The target is thioredoxin from Breznakia.

Target sequence: MKRIYLLIIALLLVACTAKKTEDVAIELQPNKGEVVGITLNEVNQMVEDEDSFVVIFSQTYCGSCMSFFSQTDEYTTEVGLRLYDVTLDKEERSETENLELMEKHFSGFQTTPTIYVVSKGEIVGTLDSSKEEPTLDAYKTLLKESGVIK

Starting binder sequence: MKELELTDEEAREFLRKIKEAGPESEYKHHILVPNDDPDYQSHIYRLKNGEEILVRIKKSLLRQ

Structure prediction before any mutation:
Amino acid sequence: MKRIYLLIIALLLVACTAKKTEDVAIELQPNKGEVVGITLNEVNQMVEDEDSFVVIFSQTYCGSCMSFFSQTDEYTTEVGLRLYDVTLDKEERSETENLELMEKHFSGFQTTPTIYVVSKGEIVGTLDSSKEEPTLDAYKTLLKESGVIK
Amino acid sequence: MKELELTDEEAREFLRKIKEAGPESEYKHHILVPNDDPDYQSHIYRLKNGEEILVRIKKSLLRQ
């Protein structure tokens, strides 16, 4: 009897500790979500400030970037996420310099679009279009698995 | 891998077609390639069929 209760309690404790993700401290404002353009230097500063946020690296003339926004803009608004957008062709630096700046906090970046979830200055989720098509479902999965949404 | 050498007019038409097609563009993903000239974008475009092409475009054309 006593040992059976200990096994049940241990199973419950394992279930409680088996949560795969911790919440990311991003405030959601339902129906007020938006895509906000920022610069590469600004996003690097946000990482160094240990902020929590979601960022997409994009290009103006990128088919999968346009497809991603077309599929996801309504959902981003409804869920209330501020999605930061660094549009790399708007940067005034060479590709070499942009890639060097990316390596500071987004090591291994090469392909747009790529979405990162950052929690307190650490990358906790990545959706890299070279590995997975950035569909609405992929975006929702990224946000759920990273702990941005339930 | 093919390289596209485009005149300015050809580059404008290339970009116009991508923008017009939008989400349905054949030119899906950009792989950023090291390039020291800040006046040019140098990207490998990955197409829907998996083909990759290297395109070099004046950045001034991207801002028009």

Every structure and every effect on binding described here comes from computation, not from an experiment.

How does mutating the binder's Asn35 to Pro compare with the starting design? It is predicted to perform far worse. Asn35, in a loop, hydrogen-bonds to the target's Ser94, Glu95 and Thr96, largely through its backbone. Proline only rests against Glu95, and the neighbouring binder residue Asp36 loses its bond to Thr96 too. With no backbone NH to donate and a ring that restricts its shape, proline probably cannot sustain this network.

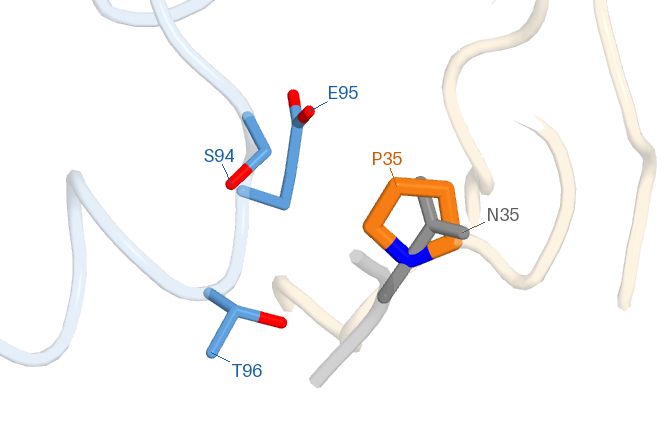
Asn35 to Pro near the target's Ser94, Glu95 and Thr96, with the old side chain in gray, the new one in orange and target residues in blue. These views use one predicted model apiece and draw its polar contacts as dashes; the discussion ignores those that don't recur across predictions.

Does changing the binder's Leu32 to Trp compromise binding? Yes, according to the prediction. From the first strand, Leu32 packs against the target's Leu99 and Phe109 and makes a backbone hydrogen bond with Gln110. Tryptophan merely grazes Leu99, and further along the strand the binder's Lys28 loses its backbone bonds to the target's Gly63 and Ser64. The large ring seems not to fit this hydrophobic patch, and may push the strand out of place.

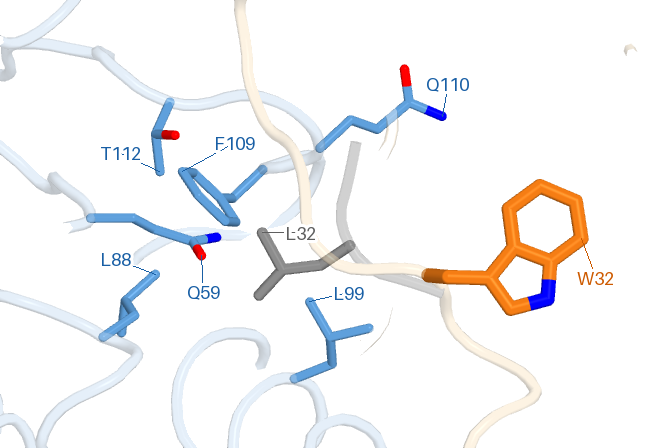
Leu32 to Trp, with the target's Leu99, Phe109 and Gln110 among the residues drawn.

Does Asn35 to Leu give the binder better recognition of the target? No, predicted recognition worsens. Leucine keeps a backbone hydrogen bond to the target's Thr96, but the bonds to Ser94 and Glu95 disappear. It has the NH that proline lacks, which may be why the setback is smaller, but its nonpolar side chain cannot replace asparagine's amide. The starting design remains the working design.

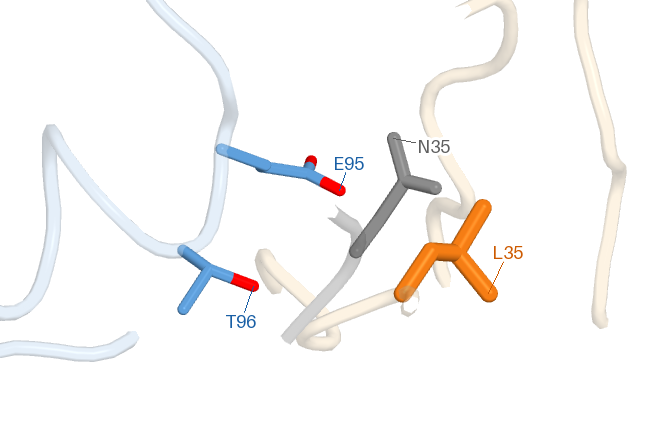
Asn35 to Leu beside the target's Glu95 and Thr96.

Is mutating the binder's Lys28 to Asp likely to strengthen binding? No, it is predicted to weaken it. Lys28, on the first strand, forms a salt bridge with the target's Glu133 and backbone bonds with Gly63 and Ser64. Aspartate hydrogen-bonds to Ser64, but loses the bond to Gly63 and puts a negative charge close to Glu133. Trading attraction for repulsion is a plausible cause.

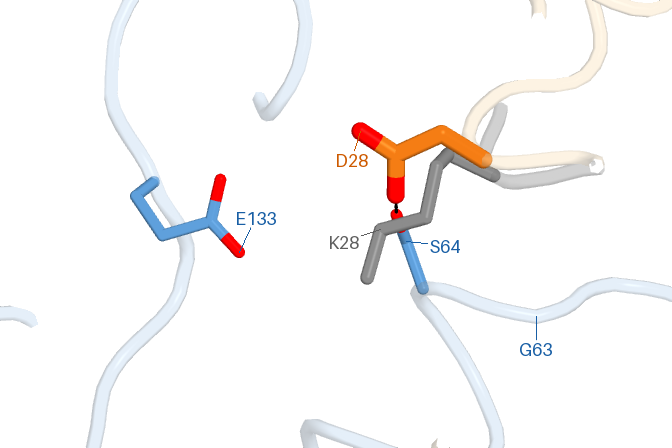
Lys28 to Asp with the target's Gly63, Ser64 and Glu133.

Is binding lost when the binder's His30 becomes Thr? No, predicted binding improves. Both residues pack against the target's Gln59 and Cys62 and pair with the backbone of Thr112. Threonine gives up histidine's hydrogen bond to the backbone of the target's Tyr61 and adds one to Thr112. Meanwhile the binder's Tyr45 picks up a bond to that Tyr61 backbone, and its Leu32 reaches the target's Leu88. Threonine branches at the beta carbon, a shape that suits strands and may help this one settle. Thr30 enters the working design.

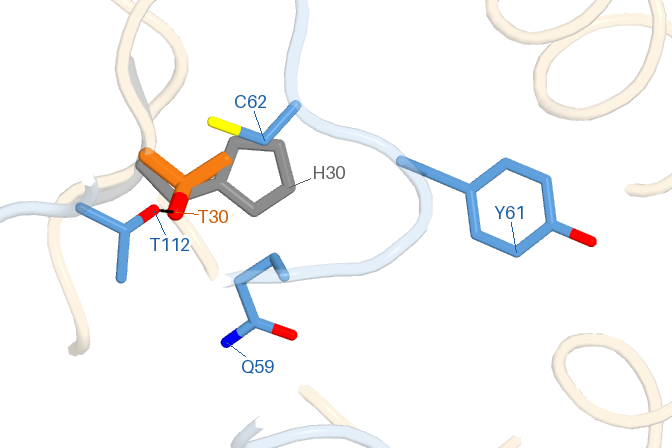
His30 to Thr among the target's Gln59, Tyr61, Cys62 and Thr112.

How does the binder's Thr30 to Ile measure up against the new working design? It is predicted to outperform it. Isoleucine keeps the packing on the target's Gln59 and Cys62 and the backbone pairing with Thr112. Threonine's extra hydrogen bond is gone, so it appears dispensable. Isoleucine is also beta-branched, and its larger nonpolar surface may fill the space better. Ile30 is carried forward.

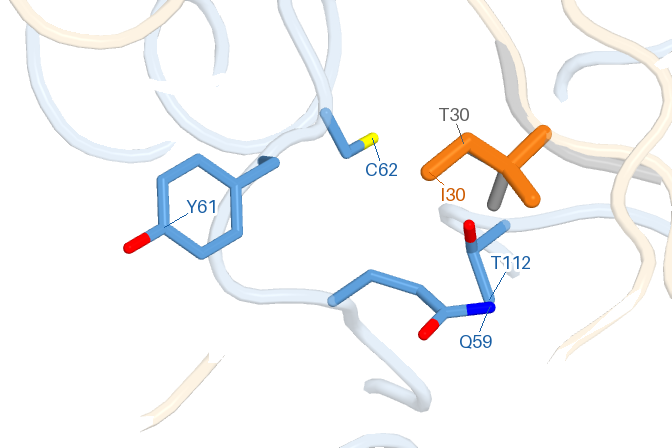
Thr30 to Ile among the target's Gln59, Tyr61, Cys62 and Thr112.

Does changing the binder's Pro23 to Asn compromise binding? Yes, the model predicts that it does. In the working design this loop proline lies against the target's Met66, Ser67 and Ser70, all in a helix. Asparagine exchanges that packing for a hydrogen bond to Ser70, which seems not to cover the loss. Pro23 stays.

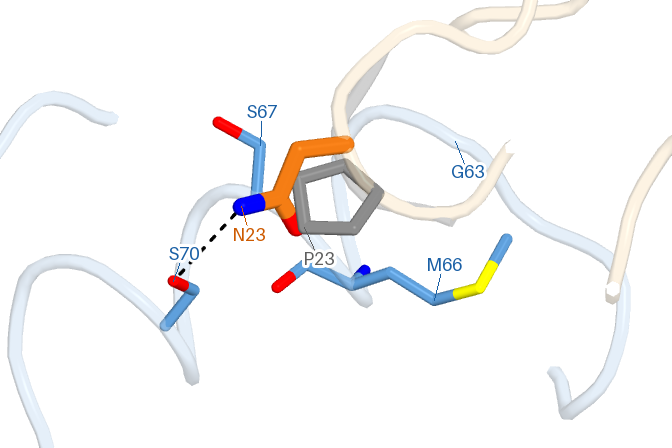
Pro23 to Asn near the target's Met66, Ser67 and Ser70.

Does the binder's Leu15 to Tyr improve recognition of the target? No, predicted recognition is far poorer. Leu15, on the first helix, packs against the target's Tyr61, as do the binder's Ile18, Lys19 and Leu62. Tyrosine still touches Tyr61, and a few contacts are even gained elsewhere, so the contacts do not explain the drop. One possibility is that the ring crowds this cluster.

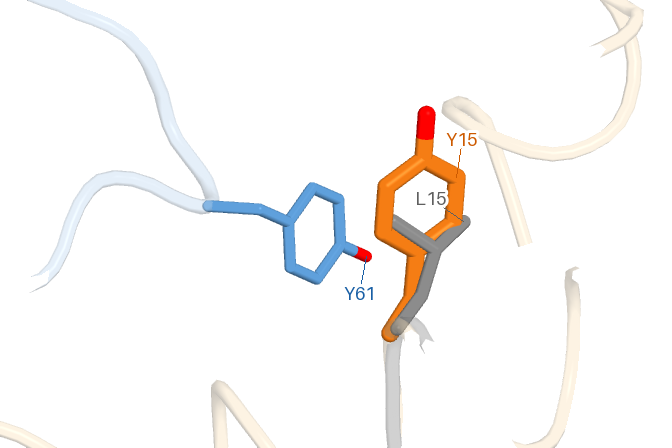
Leu15 to Tyr beside the target's Tyr61.

Is the binder's Leu15 to Asp likely to strengthen binding? No, predicted binding weakens, though less than with tyrosine. Aspartate touches the target's Tyr61 and adds a hydrogen bond to it, while the binder's Tyr45 loses its bond to the Tyr61 backbone. A charge may be costly in these largely nonpolar surroundings. Taken together, the two mutations suggest that both the size and the hydrophobicity of leucine matter, and it is kept.

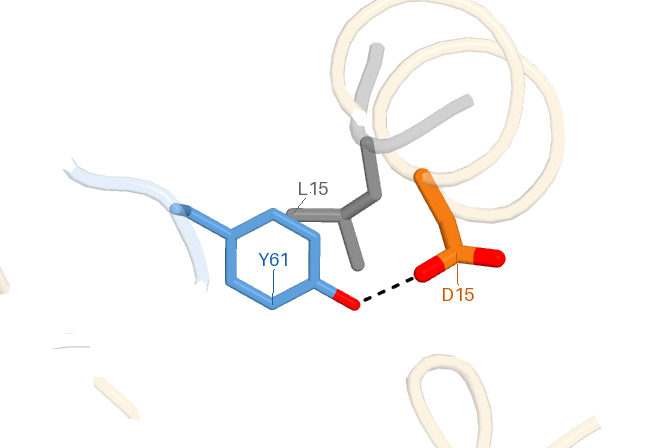
Leu15 to Asp beside the target's Tyr61.

Is binding lost when the binder's Ile30 becomes Leu? Yes, some is, as predicted binding declines. Leucine makes the same contacts with the target's Gln59, Cys62 and Thr112, although the binder's His43 loses a hydrogen bond to the target's Glu95. The two side chains are isomers, so shape is the likely difference: leucine branches one carbon further out, while both residues that improved this position branch at the beta carbon. Ile30 remains.

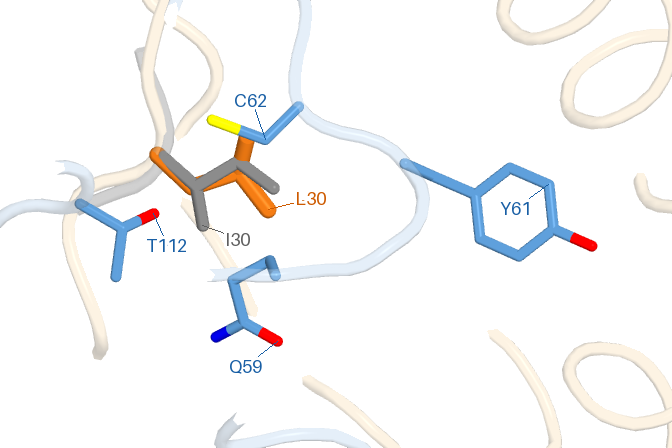
Ile30 to Leu among the target's Gln59, Tyr61, Cys62 and Thr112.

How does mutating the binder's Gly22 to Tyr compare with the working design? It is predicted to fall far short. This loop glycine only brushes the target's Gly63 and Met66. Tyrosine packs against Met66, Ser67 and Ser70 and hydrogen-bonds to Ser70 and the Met66 backbone, but the binder's Pro23 loses its hold on Met66 and Ser67. The ring appears to displace its neighbour, and the loop may also need glycine's flexibility, so Gly22 stays.

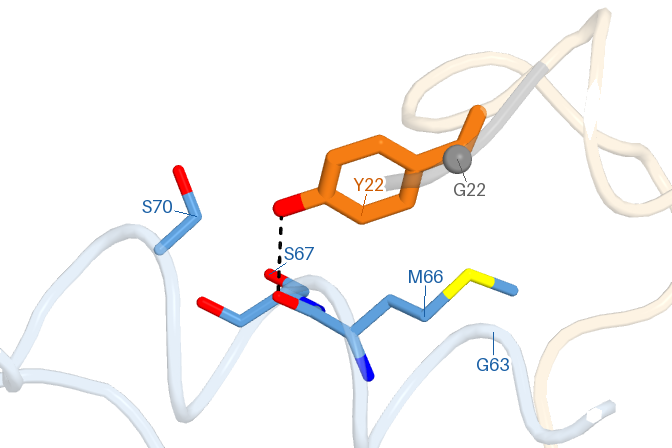
Gly22 to Tyr near the target's Met66, Ser67 and Ser70.

Do the binder mutations Lys19 to Glu, Gly22 to Ala and Lys28 to Met together compromise binding? Yes, and the predicted loss is large. Glu19 packs on the target's Tyr61 as lysine did. Ala22 now packs on the target's Met66, which the binder's Pro23 no longer touches. Met28 retains the backbone bonds to the target's Gly63 and Ser64 but cannot form the salt bridge with Glu133. The changes at 22 and 28 echo earlier setbacks, yet no single mutation can be blamed, and none is kept.

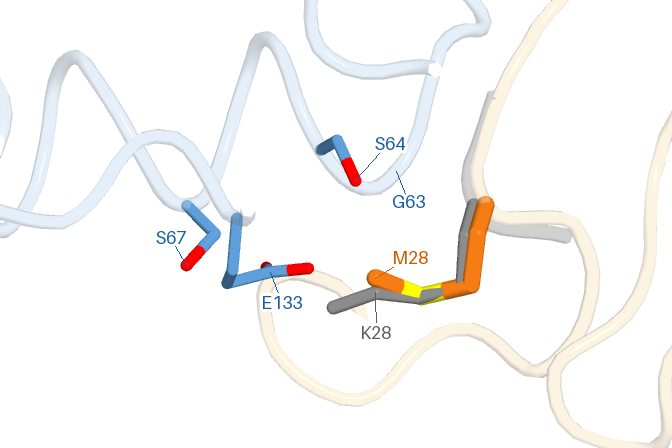
Lys28 to Met, one of this step's mutations, with the target's Gly63, Ser64, Ser67 and Glu133.

Do Pro23 to Ala, Lys28 to His and Ile30 to Val together give the binder better recognition of the target? No, recognition is predicted to worsen. Ala23 touches the target's Ser67 but no longer Met66 or Ser70. His28 keeps the backbone bonds and meets the target's Glu133 with packing and a hydrogen bond instead of a salt bridge. Val30 makes the same contacts as isoleucine with one carbon fewer. Each could cost something, but this step cannot separate them, and the working design is unchanged.

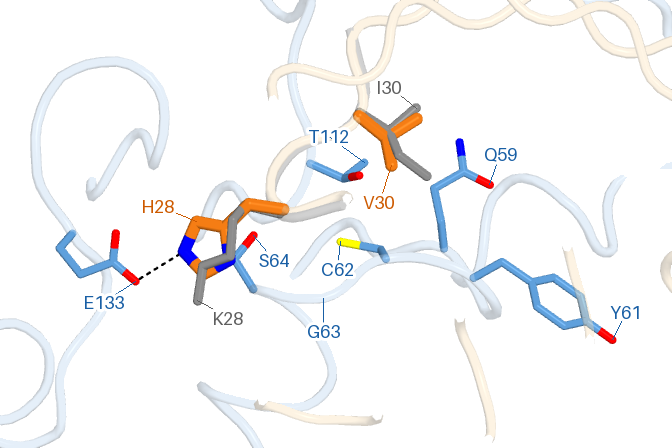
Lys28 to His and Ile30 to Val, with target residues including Gln59, Cys62, Ser64, Thr112 and Glu133.

Are the binder mutations Lys28 to Arg, His43 to Arg and Ser60 to Lys together likely to strengthen binding? Yes, that is the prediction. Arg28 preserves lysine's backbone bonds and its salt bridge with the target's Glu133. On the second strand, His43 hydrogen-bonds to the target's Gln59 and Glu95; Arg43 keeps the Gln59 bond and exchanges the other for a bond to the Thr60 backbone and a salt bridge with Asp89. Position 60, on the second helix, has no stable contact with the target before or after. Elsewhere the binder's Gln41 gains a bond to the target's Gln59, and its Arg63 one to the Glu91 backbone. Added positive charge may suit this acidic surface, though the credit belongs to the group. All three join the working design.

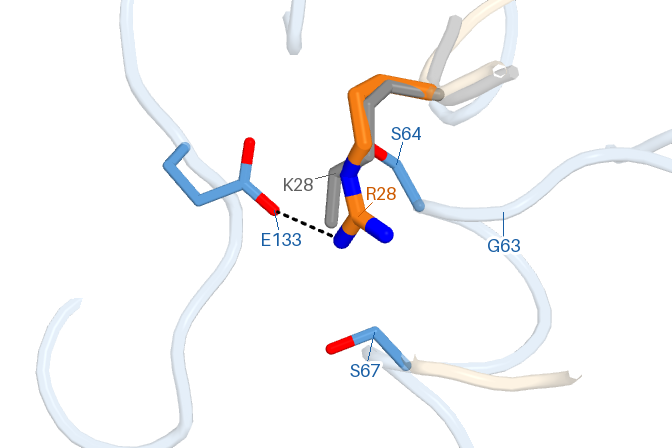
Lys28 to Arg, one of this step's mutations, with the target's Gly63, Ser64, Ser67 and Glu133.

Is binding lost when the binder's Arg43 becomes Glu? No, predicted binding is about the same. Glutamate keeps the hydrogen bond to the target's Gln59, loses the links to Thr60 and Asp89, and lies against Glu95 despite their like charges. New contacts from the binder's Asn35 and Pro38 to the target's Ser94 may compensate. The Asp89 salt bridge therefore looks optional, which cautions against crediting it for the previous gain. With no advantage to the change, Arg43 stays.

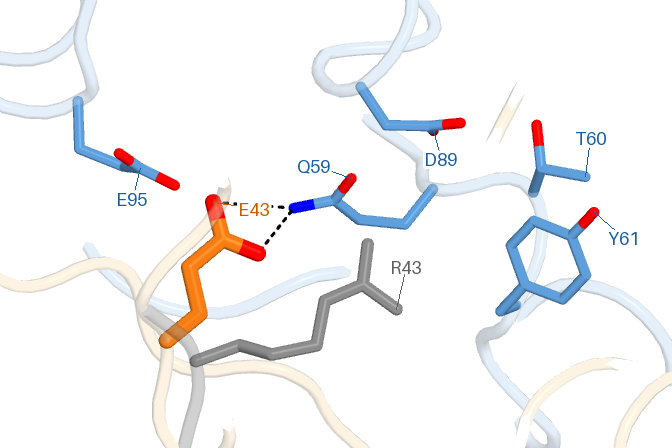
Arg43 to Glu, with the target's Gln59, Thr60, Asp89 and Glu95 among the residues drawn.

How does the binder's Pro23 to Asp compare with the working design? It is predicted to roughly match it. Aspartate loses proline's contact with the target's Met66, but still packs against Ser67 and Ser70 and adds a hydrogen bond to Ser70. Asparagine made that bond without the packing and fared worse, so staying close to this helix may be what counts, although it was tried in an earlier design. Pro23 is retained.

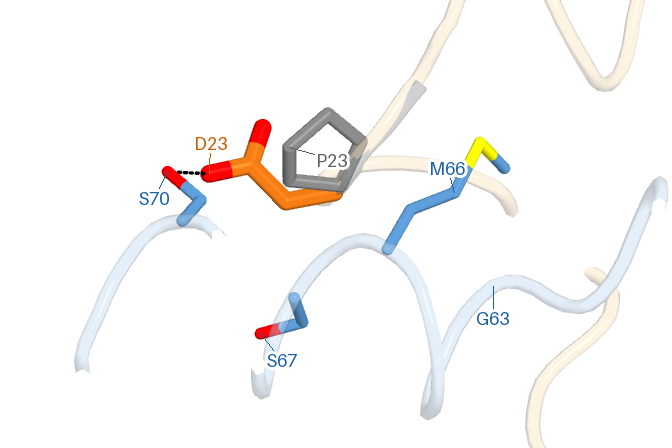
Pro23 to Asp near the target's Met66, Ser67 and Ser70.

The best design overall carries Lys28 to Arg, His30 to Ile, His43 to Arg and Ser60 to Lys. It is predicted to bind far better than the starting design, and its interface is modelled with confidence.

Final binder sequence: MKELELTDEEAREFLRKIKEAGPESEYRHIILVPNDDPDYQSRIYRLKNGEEILVRIKKKLLRQ

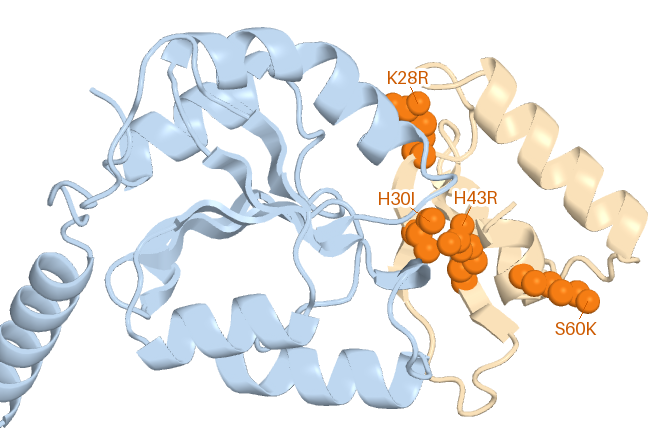
The whole final complex, with the target in pale blue, the binder in pale orange and the side chains that differ from the start as orange spheres.

Against this target, the predictions favor a binder whose first strand makes backbone hydrogen bonds with the target's Gly63, Ser64, Gln110 and Thr112. Along that strand they favor lysine or arginine at 28, facing the target's Glu133; beta-branched isoleucine at 30, against Gln59 and Cys62; and leucine at 32, against Leu88, Leu99 and Phe109. Beyond the strand, they favor leucine at binder position 15 beside the target's Tyr61, glycine at 22, a residue at 23 that stays packed against the target's Ser67 and Ser70, and asparagine at 35 to bond with its Glu95 and Thr96. Binder position 43 tolerates either charge, and both versions bond to the target's Gln59. The predictions disfavor bulky aromatic rings at 15, 22 and 32, aspartate at 15 or 28, leucine at 30 or 35, and proline at 35.